The binder covered an acid-rich surface of a dihydroneopterin aldolase/epimerase domain-containing protein from Alphaproteobacteria, made up of a long loop, the start of the following strand and the end of a nearby helix.

The target sequence: MKSTIELCNLELDLDVGTYANGDVVPDRHVLDLTLSIDPSLVLIAEDEMERVFDYDPLIERITALAEERHYETQERFLTLILDVCADYAEIKQIALFLRKGPVSNSSGTLGIRLALNEDDLARHRARSYK

The starting binder, 89 residues long: SPLRLSQDDEGFYIYYLSLSGRRMQRFYKPTESERVVQKLIRILRRYARLSRSPRERRIYRRMLEVIQGSNYDTEEGVRELIRRLRELL

Here is the predicted structure of the unmutated complex.
Amino acid sequence: MKSTIELCNLELDLDVGTYANGDVVPDRHVLDLTLSIDPSLVLIAEDEMERVFDYDPLIERITALAEERHYETQERFLTLILDVCADYAEIKQIALFLRKGPVSNSSGTLGIRLALNEDDLARHRARSYK
Amino acid sequence: SPLRLSQDDEGFYIYYLSLSGRRMQRFYKPTESERVVQKLIRILRRYARLSRSPRERRIYRRMLEVIQGSNYDTEEGVRELIRRLRELL
Repeated sequence: MKSTIELCNLELDLDVGTYANGDVVPDRHVLDLTLSIDPSLVLIAEDEMERVFDYDPLIERITALAEERHYETQERFLTLILDVCADYAEIKQIALFLRKGPVSNSSGTLGIRLALNEDDLARHRARSYK
Repeated sequence: SPLRLSQDDEGFYIYYLSLSGRRMQRFYKPTESERVVQKLIRILRRYARLSRSPRERRIYRRMLEVIQGSNYDTEEGVRELIRRLRELL
């Protein structure tokens, strides 16, 4: 049995990159976030908020990280998002897709996709203590 | 307007509402003048896309046109650009 929390099309006020005068400057950054969780957090016996994963603080932290400062790379921001998600032991697997637009031809989007299975995430958590 | 621009001898100030509705303040030293314009482009494009006021959207688009037609390679160019943009707000 599998269960996920899916945050789709979260637009972030993200200030990423350095662009020369005349370059196409992306003005829209969008995040998809997929979090694998234990099915016991979905199949609950009582209708109580304490029985489910509270994703509101996670979304607030992600939004704050995006708005807090300038980043030179999308990769650095994704790394920080991964670190925030890793703080929640309920999360077993993570998939991230961050994309920006417009790009050089004034259309399309360019993005980075990152997926960590349970072993990947465990190794990431272990590295954070070193 | 949710956007306010100012400048003095110490640099450039941008006051705006973030996408989450937070009141933001950004300060840029004179040596960071190019970053001011990059930040303004991001804010203005978002405002032009999302504002519910057709009049405000037209103002933000006009400001973007002024930026596109301006030389902001130098600090003085940026200072003149900010003065022009303030007149539109």

The binder's first helix lay along the target loop from E11 to P26 and reached D27 and R28 in the strand. Its second and third strands and the loop between them met target E11 to D13 and E67, while a later loop touched target N21. All structures were computed, and each outcome reflects how a prediction model scored the interface, so nothing here was measured.

The first step was L19→F, in a binder loop where leucine lay against target E11, L12 and D13 and made a backbone hydrogen bond to D13. The variant ranked worse and was dropped. Phenylalanine kept only the E11 contact, and binder R42 lost its bond to the target P26 backbone. The rigid ring probably fitted too poorly to let the two backbones meet.

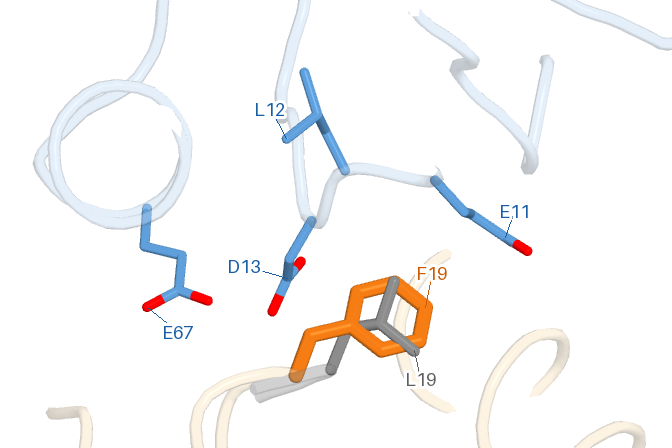
L19→F near target E11, L12, D13 and E67, with the old side chain in gray, the new one in orange and target residues in blue. Only one of the repeated predictions is pictured each time, with dashes for its possible hydrogen bonds; the text counts only contacts that most of the models share.

E34→F replaced a glutamate in the first helix that had no consistent contact with the target. This was predicted to be advantageous, and it became the working design. The ring rested on target T18, while neighbouring binder R35 gained a hydrogen bond to target H70 and a salt bridge to target E72. Both the added packing and the removal of an acid near an acidic surface may have helped.

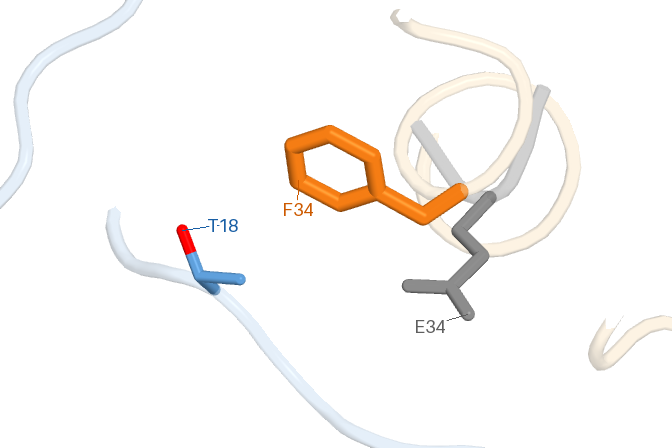
E34→F beside target T18.

Further along that helix, R49→H changed an arginine that formed a salt bridge with target E11 while lying close to the like charge of target R28. The substitution was predicted to be very damaging. Histidine, shorter and mostly neutral, made no lasting contact, which suggests that the salt bridge outweighed any repulsion.

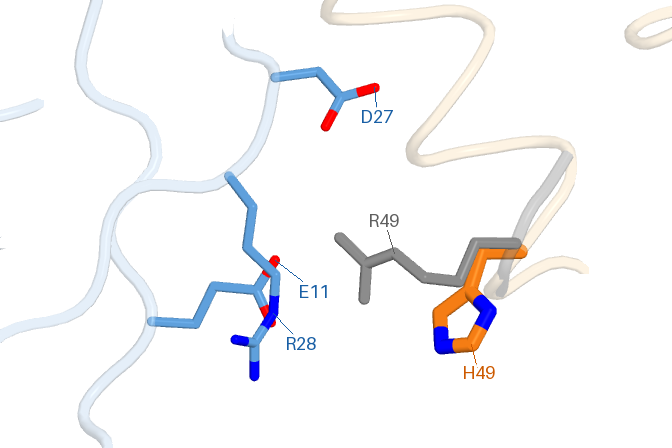
R49→H with target E11, D27 and R28.

R42→Y altered the middle of the helix, where arginine paired with target D15, hydrogen-bonded to the backbone of V16 and P26, and lay against V25 and D27. The result was far inferior by the score. Tyrosine instead bonded to the target L14 backbone and touched H29, and binder R49 picked up contacts with target D27 and R28. A single hydroxyl apparently could not replace a charged group that tied together both ends of the target loop.

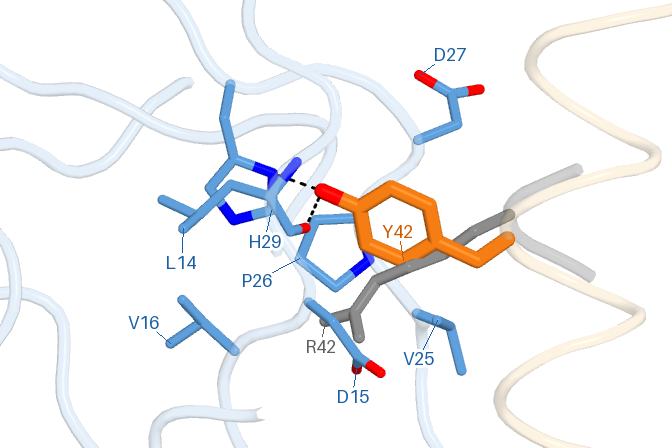
R42→Y among target L14, D15, V16, V25, P26, D27 and H29.

In the later binder loop, Y72→W enlarged a residue that touched and hydrogen-bonded to target N21. It was predicted to be tolerated, ranking about the same, and the working design kept tyrosine. Tryptophan preserved the bond and spread onto target Y19 and A20, but binder D73 lost its own bond to N21, perhaps cancelling the gain.

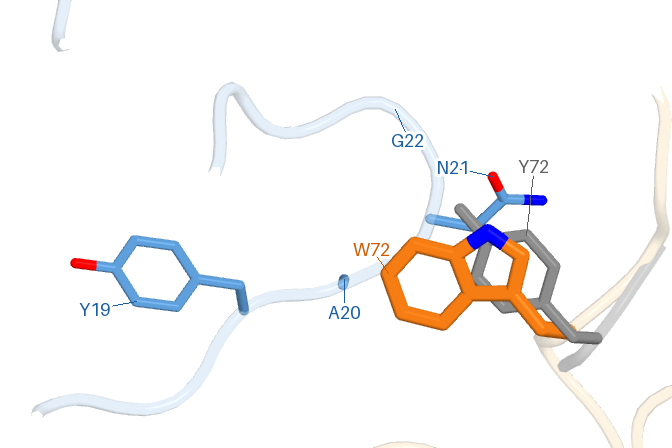
Y72→W with target Y19, A20, N21 and G22.

R46→I replaced a helix arginine that made a salt bridge with target D13. This variant was expected to be a weaker binder. Isoleucine only grazed target D13 and D27, and a short hydrocarbon has little to offer either carboxylate.

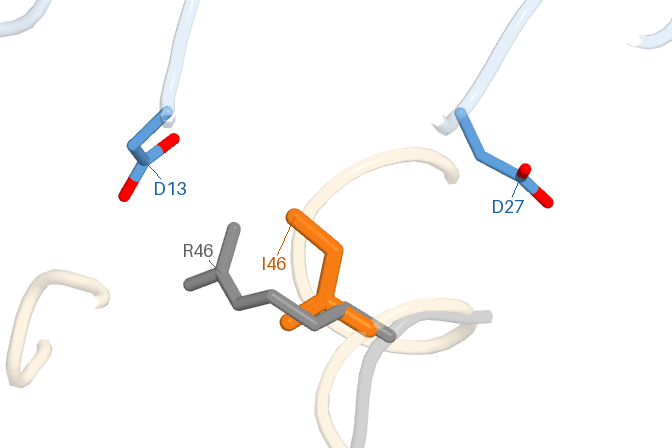
R46→I near target D13 and D27.

The next step, R46→F, put an aromatic ring in place of the same D13 partner. It ranked far worse. The ring lay against target D13, which gained binder Y16 and K39 as partners but lost its backbone bond with binder L19. Both replacements gave up the positive charge, and the bulkier one may also have disturbed the neighbouring backbone pairing.

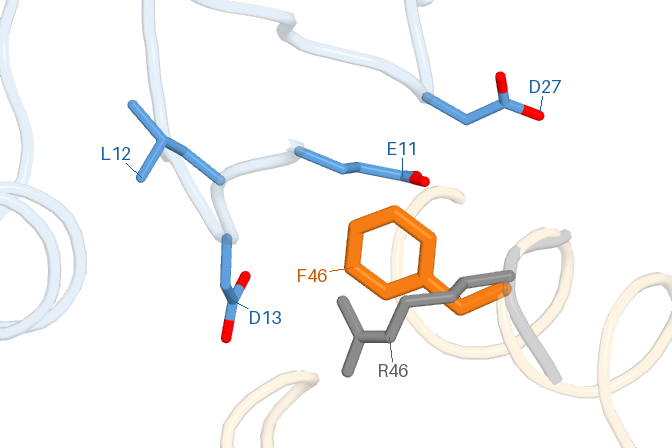
R46→F with target E11, L12, D13 and D27.

K39→F changed a helix lysine that, in the working design, only brushed target D13 and D15. It was predicted to weaken binding greatly, and the complex could no longer be modelled with confidence. The old contacts did not explain so large an effect, although losing a positive charge beside two aspartates is a plausible cause.

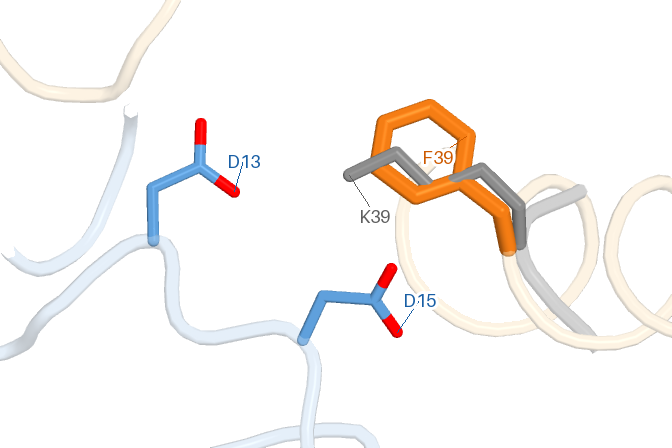
K39→F near target D13 and D15.

R35→W replaced the helix arginine that lay against target H70, hydrogen-bonded to it and paired with target E72. The variant was inferior by the score. Tryptophan still touched H70 and found a hydrogen bond to target T18, but these seemingly did not make up for the arginine's charge and polar contacts.

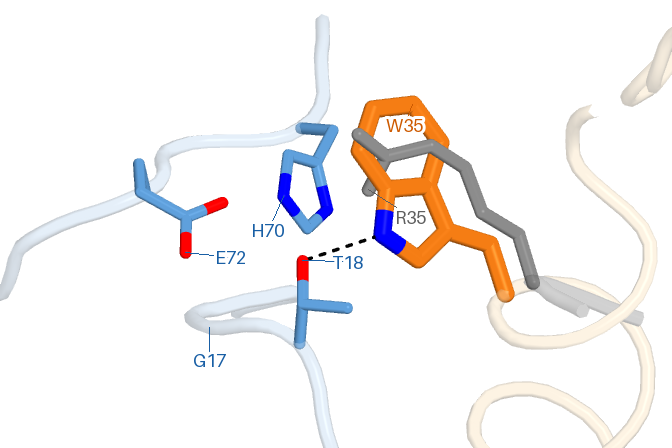
R35→W with target G17, T18, H70 and E72.

S33→R changed a helix serine with no regular target contact. It was predicted to strengthen binding and joined F34 in the working design. The arginine made no regular contact either, but its neighbours shifted. Binder F34 moved from target T18 to A20, Q38 gained a hydrogen bond to target D15, and R49 settled against target R28, while R35 lost its bond to H70 and its salt bridge. These exchanges did not clearly explain the gain, which may have come from long-range attraction to the acidic surface.

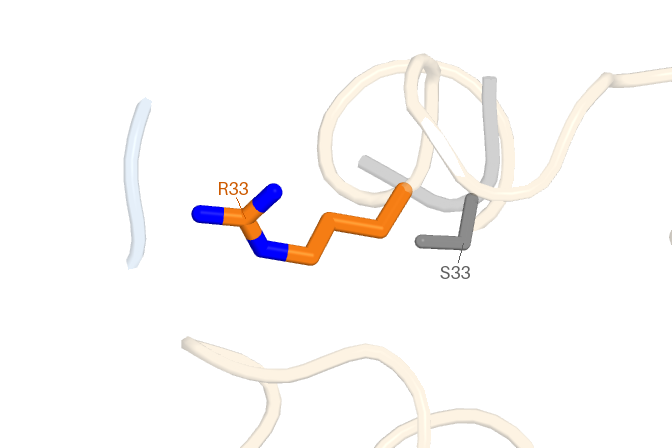
S33→R, with no target residue close enough to be drawn.

R45→Q replaced a helix arginine that bonded to the target V25 backbone and lay along D27, forming a salt bridge with it. The variant was expected to be a much weaker binder. Glutamine still touched D27 but made neither polar interaction, and binder R42 lost its contact with that aspartate too. A neutral amide was probably a poor match for the carboxylate.

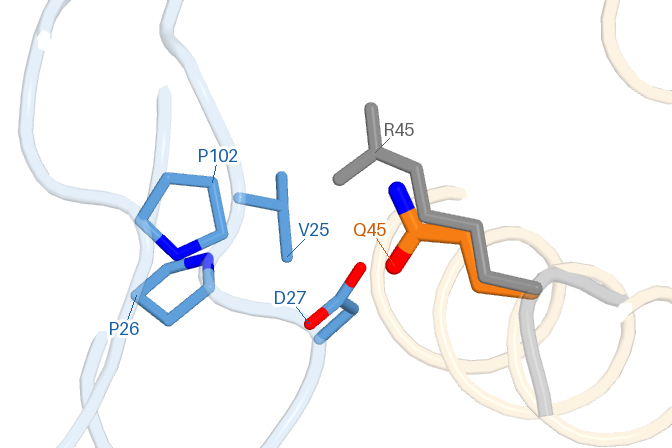
R45→Q with target V25, P26, D27 and P102.

R35→E reversed the charge of a residue whose remaining contact was packing against target H70. This was predicted to be severely damaging. Glutamate held no contact with the target. Nearby, binder K39 paired with target D15, while Q38 lost its bond to D15 and touched Y19. Repulsion from the acidic surface may have compounded the loss of H70.

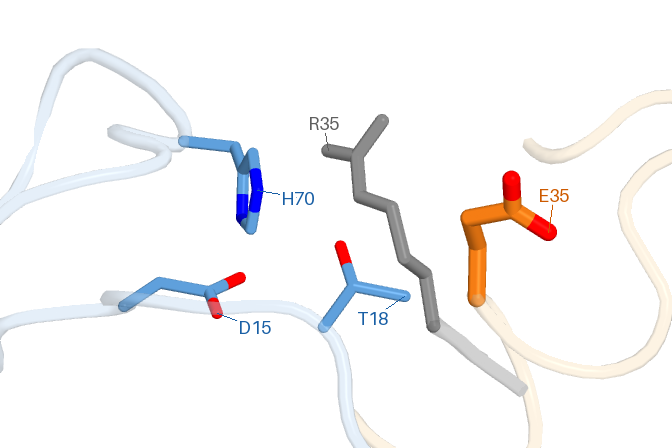
R35→E near target D15, T18 and H70.

F34→H put a smaller, more polar ring in place of the phenylalanine resting on target A20. It ranked worse. Histidine only skimmed target Y19 and N21, and binder Q38 lost its bond to target D15, although binder D73 gained one to N21. This stretch of the target loop seemed to prefer a larger nonpolar face.

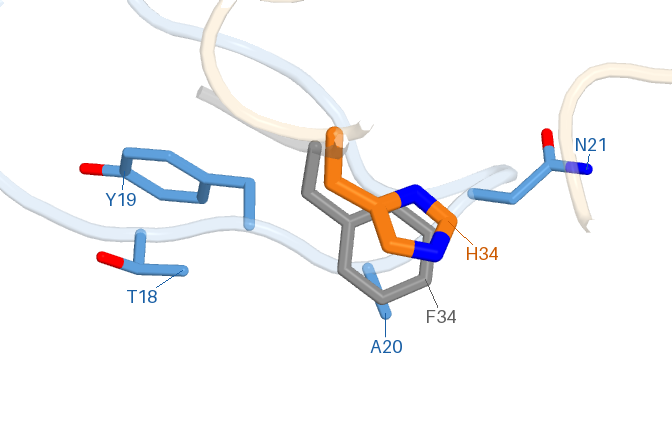
F34→H with target T18, Y19, A20 and N21.

On the binder's third strand, R26→S shortened an arginine that hydrogen-bonded to the backbone of target E67 and E68. The variant was far inferior by the score. Serine made no dependable contact, and no other changes appeared. Arginine's length and charge likely suited the exposed carbonyls at the end of the target helix.

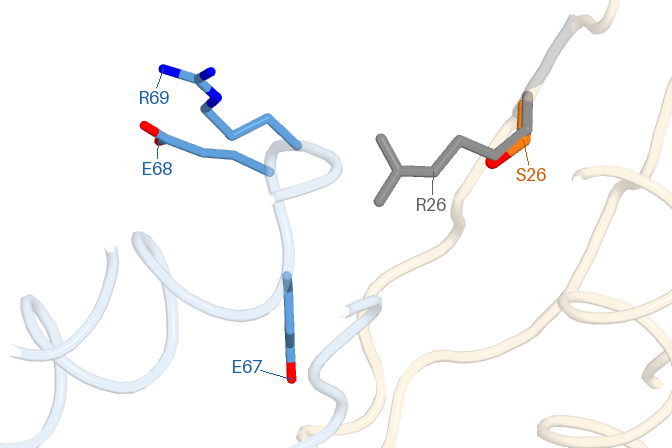
R26→S near target E67, E68 and R69.

R35→D placed a shorter acid where arginine lay against target H70. Binding was predicted to weaken sharply. Aspartate made no stable contact, binder F34 left target A20, and Q38 traded target D15 and V25 for Y19. Binder K39 again paired with D15. Both acids fared worse than neutral tryptophan had in an earlier background, consistent with a penalty for negative charge here.

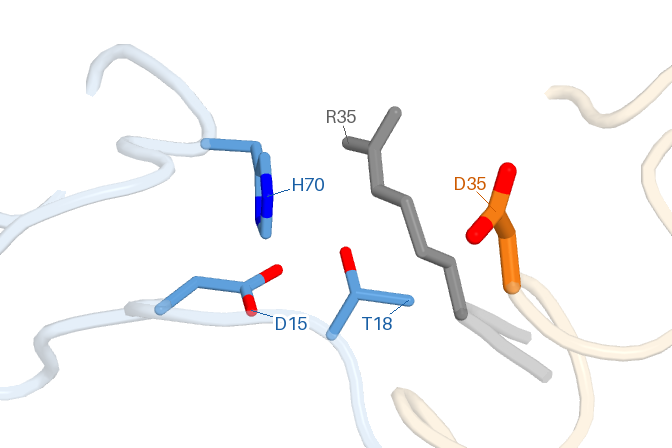
R35→D near target D15, T18 and H70.

Q38→N trimmed one methylene from a helix glutamine that hydrogen-bonded to target D15 and the backbone of G17 and Y19, and touched V25. The variant was superior by the score and became the working design, retaining R33 and F34. Asparagine kept only the Y19 backbone bond but nestled against both Y19 and V25. Binder F34 gained contact with target Y19 and K39 formed a salt bridge with target D15, while Y72 lost its bond to N21. The shorter amide may have let the target loop sit more snugly on the helix.

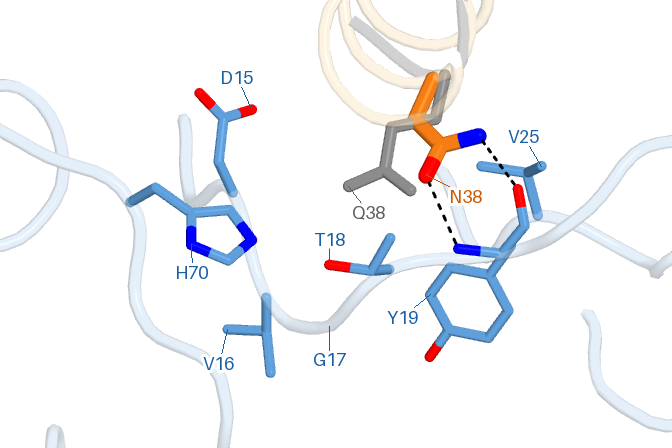
Q38→N among target D15, V16, G17, T18, Y19, V25 and H70.

F34→M replaced a ring that by then covered target T18, Y19 and A20. The substitution was predicted to be highly damaging. Methionine reached only A20. Together with the histidine result, this suggested that the site needed both breadth and nonpolar character.

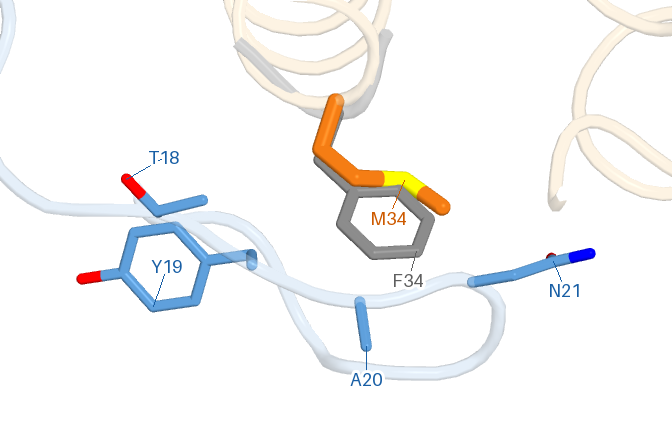
F34→M with target T18, Y19, A20 and N21.

N71→H changed a binder loop residue in only marginal contact with target N21. The variant ranked about level with the working design and was not adopted. Histidine was equally peripheral. Binder Y72 gained a backbone hydrogen bond to N21 while K39 lost its hold on target D15, changes that may have offset each other.

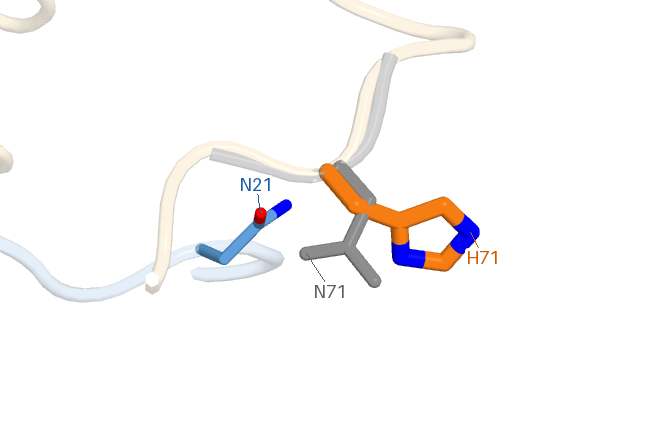
N71→H beside target N21.

R45→K exchanged one base for another at the position that paired with target D27 and bonded to the V25 backbone. It was predicted to be tolerated, with essentially no change in rank, so arginine stayed. Lysine kept the packing and salt bridge with D27 but not the V25 bond, and binder K39 lost its contact with target D15. Set beside glutamine, this pointed to charge as the main requirement at position 45.

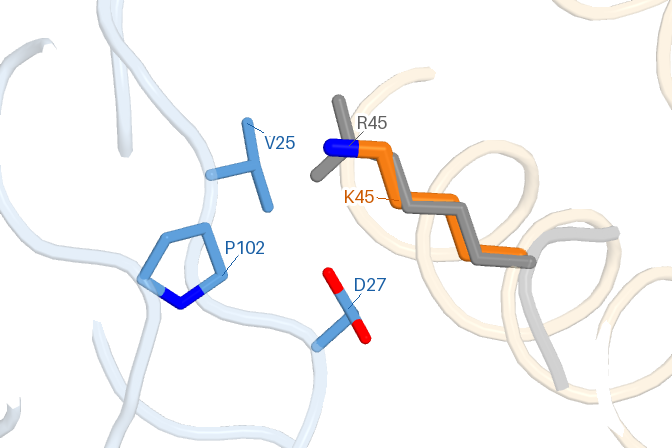
R45→K with target V25, D27 and P102.

The best design overall carried S33→R, E34→F and Q38→N. It ranked far better than the starting design, and its interface was predicted with confidence.

Its sequence: SPLRLSQDDEGFYIYYLSLSGRRMQRFYKPTERFRVVNKLIRILRRYARLSRSPRERRIYRRMLEVIQGSNYDTEEGVRELIRRLRELL

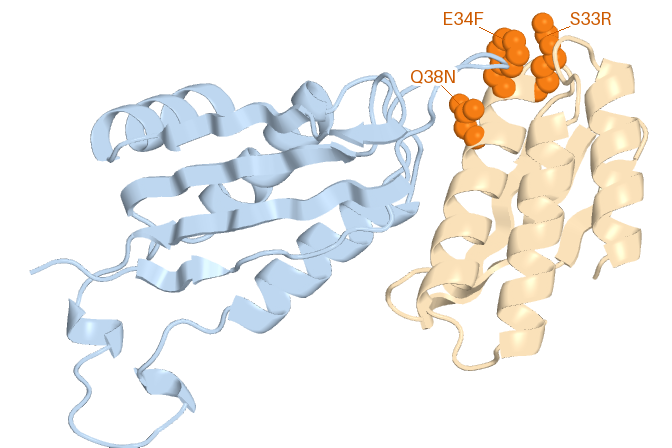
The final complex, with the target in pale blue, the binder in pale orange and the side chains that differ from the start as orange spheres.

The predictions favored a binder that met this target's carboxylates with long, positive side chains: K39 for target D13 and D15, R42 for D15 and the loop backbone, R46 for D13, R49 for E11, and arginine or lysine at 45 for D27. They also favored R35 against target H70 and R26 at the E67 backbone, with R26 reaching D15 as well in the best design. Binder S18, S20 and R22 held target E67, and I41 touched V25, but these went untested.

Shape appeared to matter elsewhere, with phenylalanine preferred at binder 34 over target T18 to A20, a short amide at 38 against Y19 and V25, and leucine at 19 beside E11 to D13. Arginine was favored at 33 without direct contact, and positions 71 and 72 accepted the one change tried at each. The predictions argued against acids at 34 or 35, a smaller ring or flexible chain at 34, an aromatic ring at 19, and neutral replacements for the basic residues facing the target, even those that still touched it.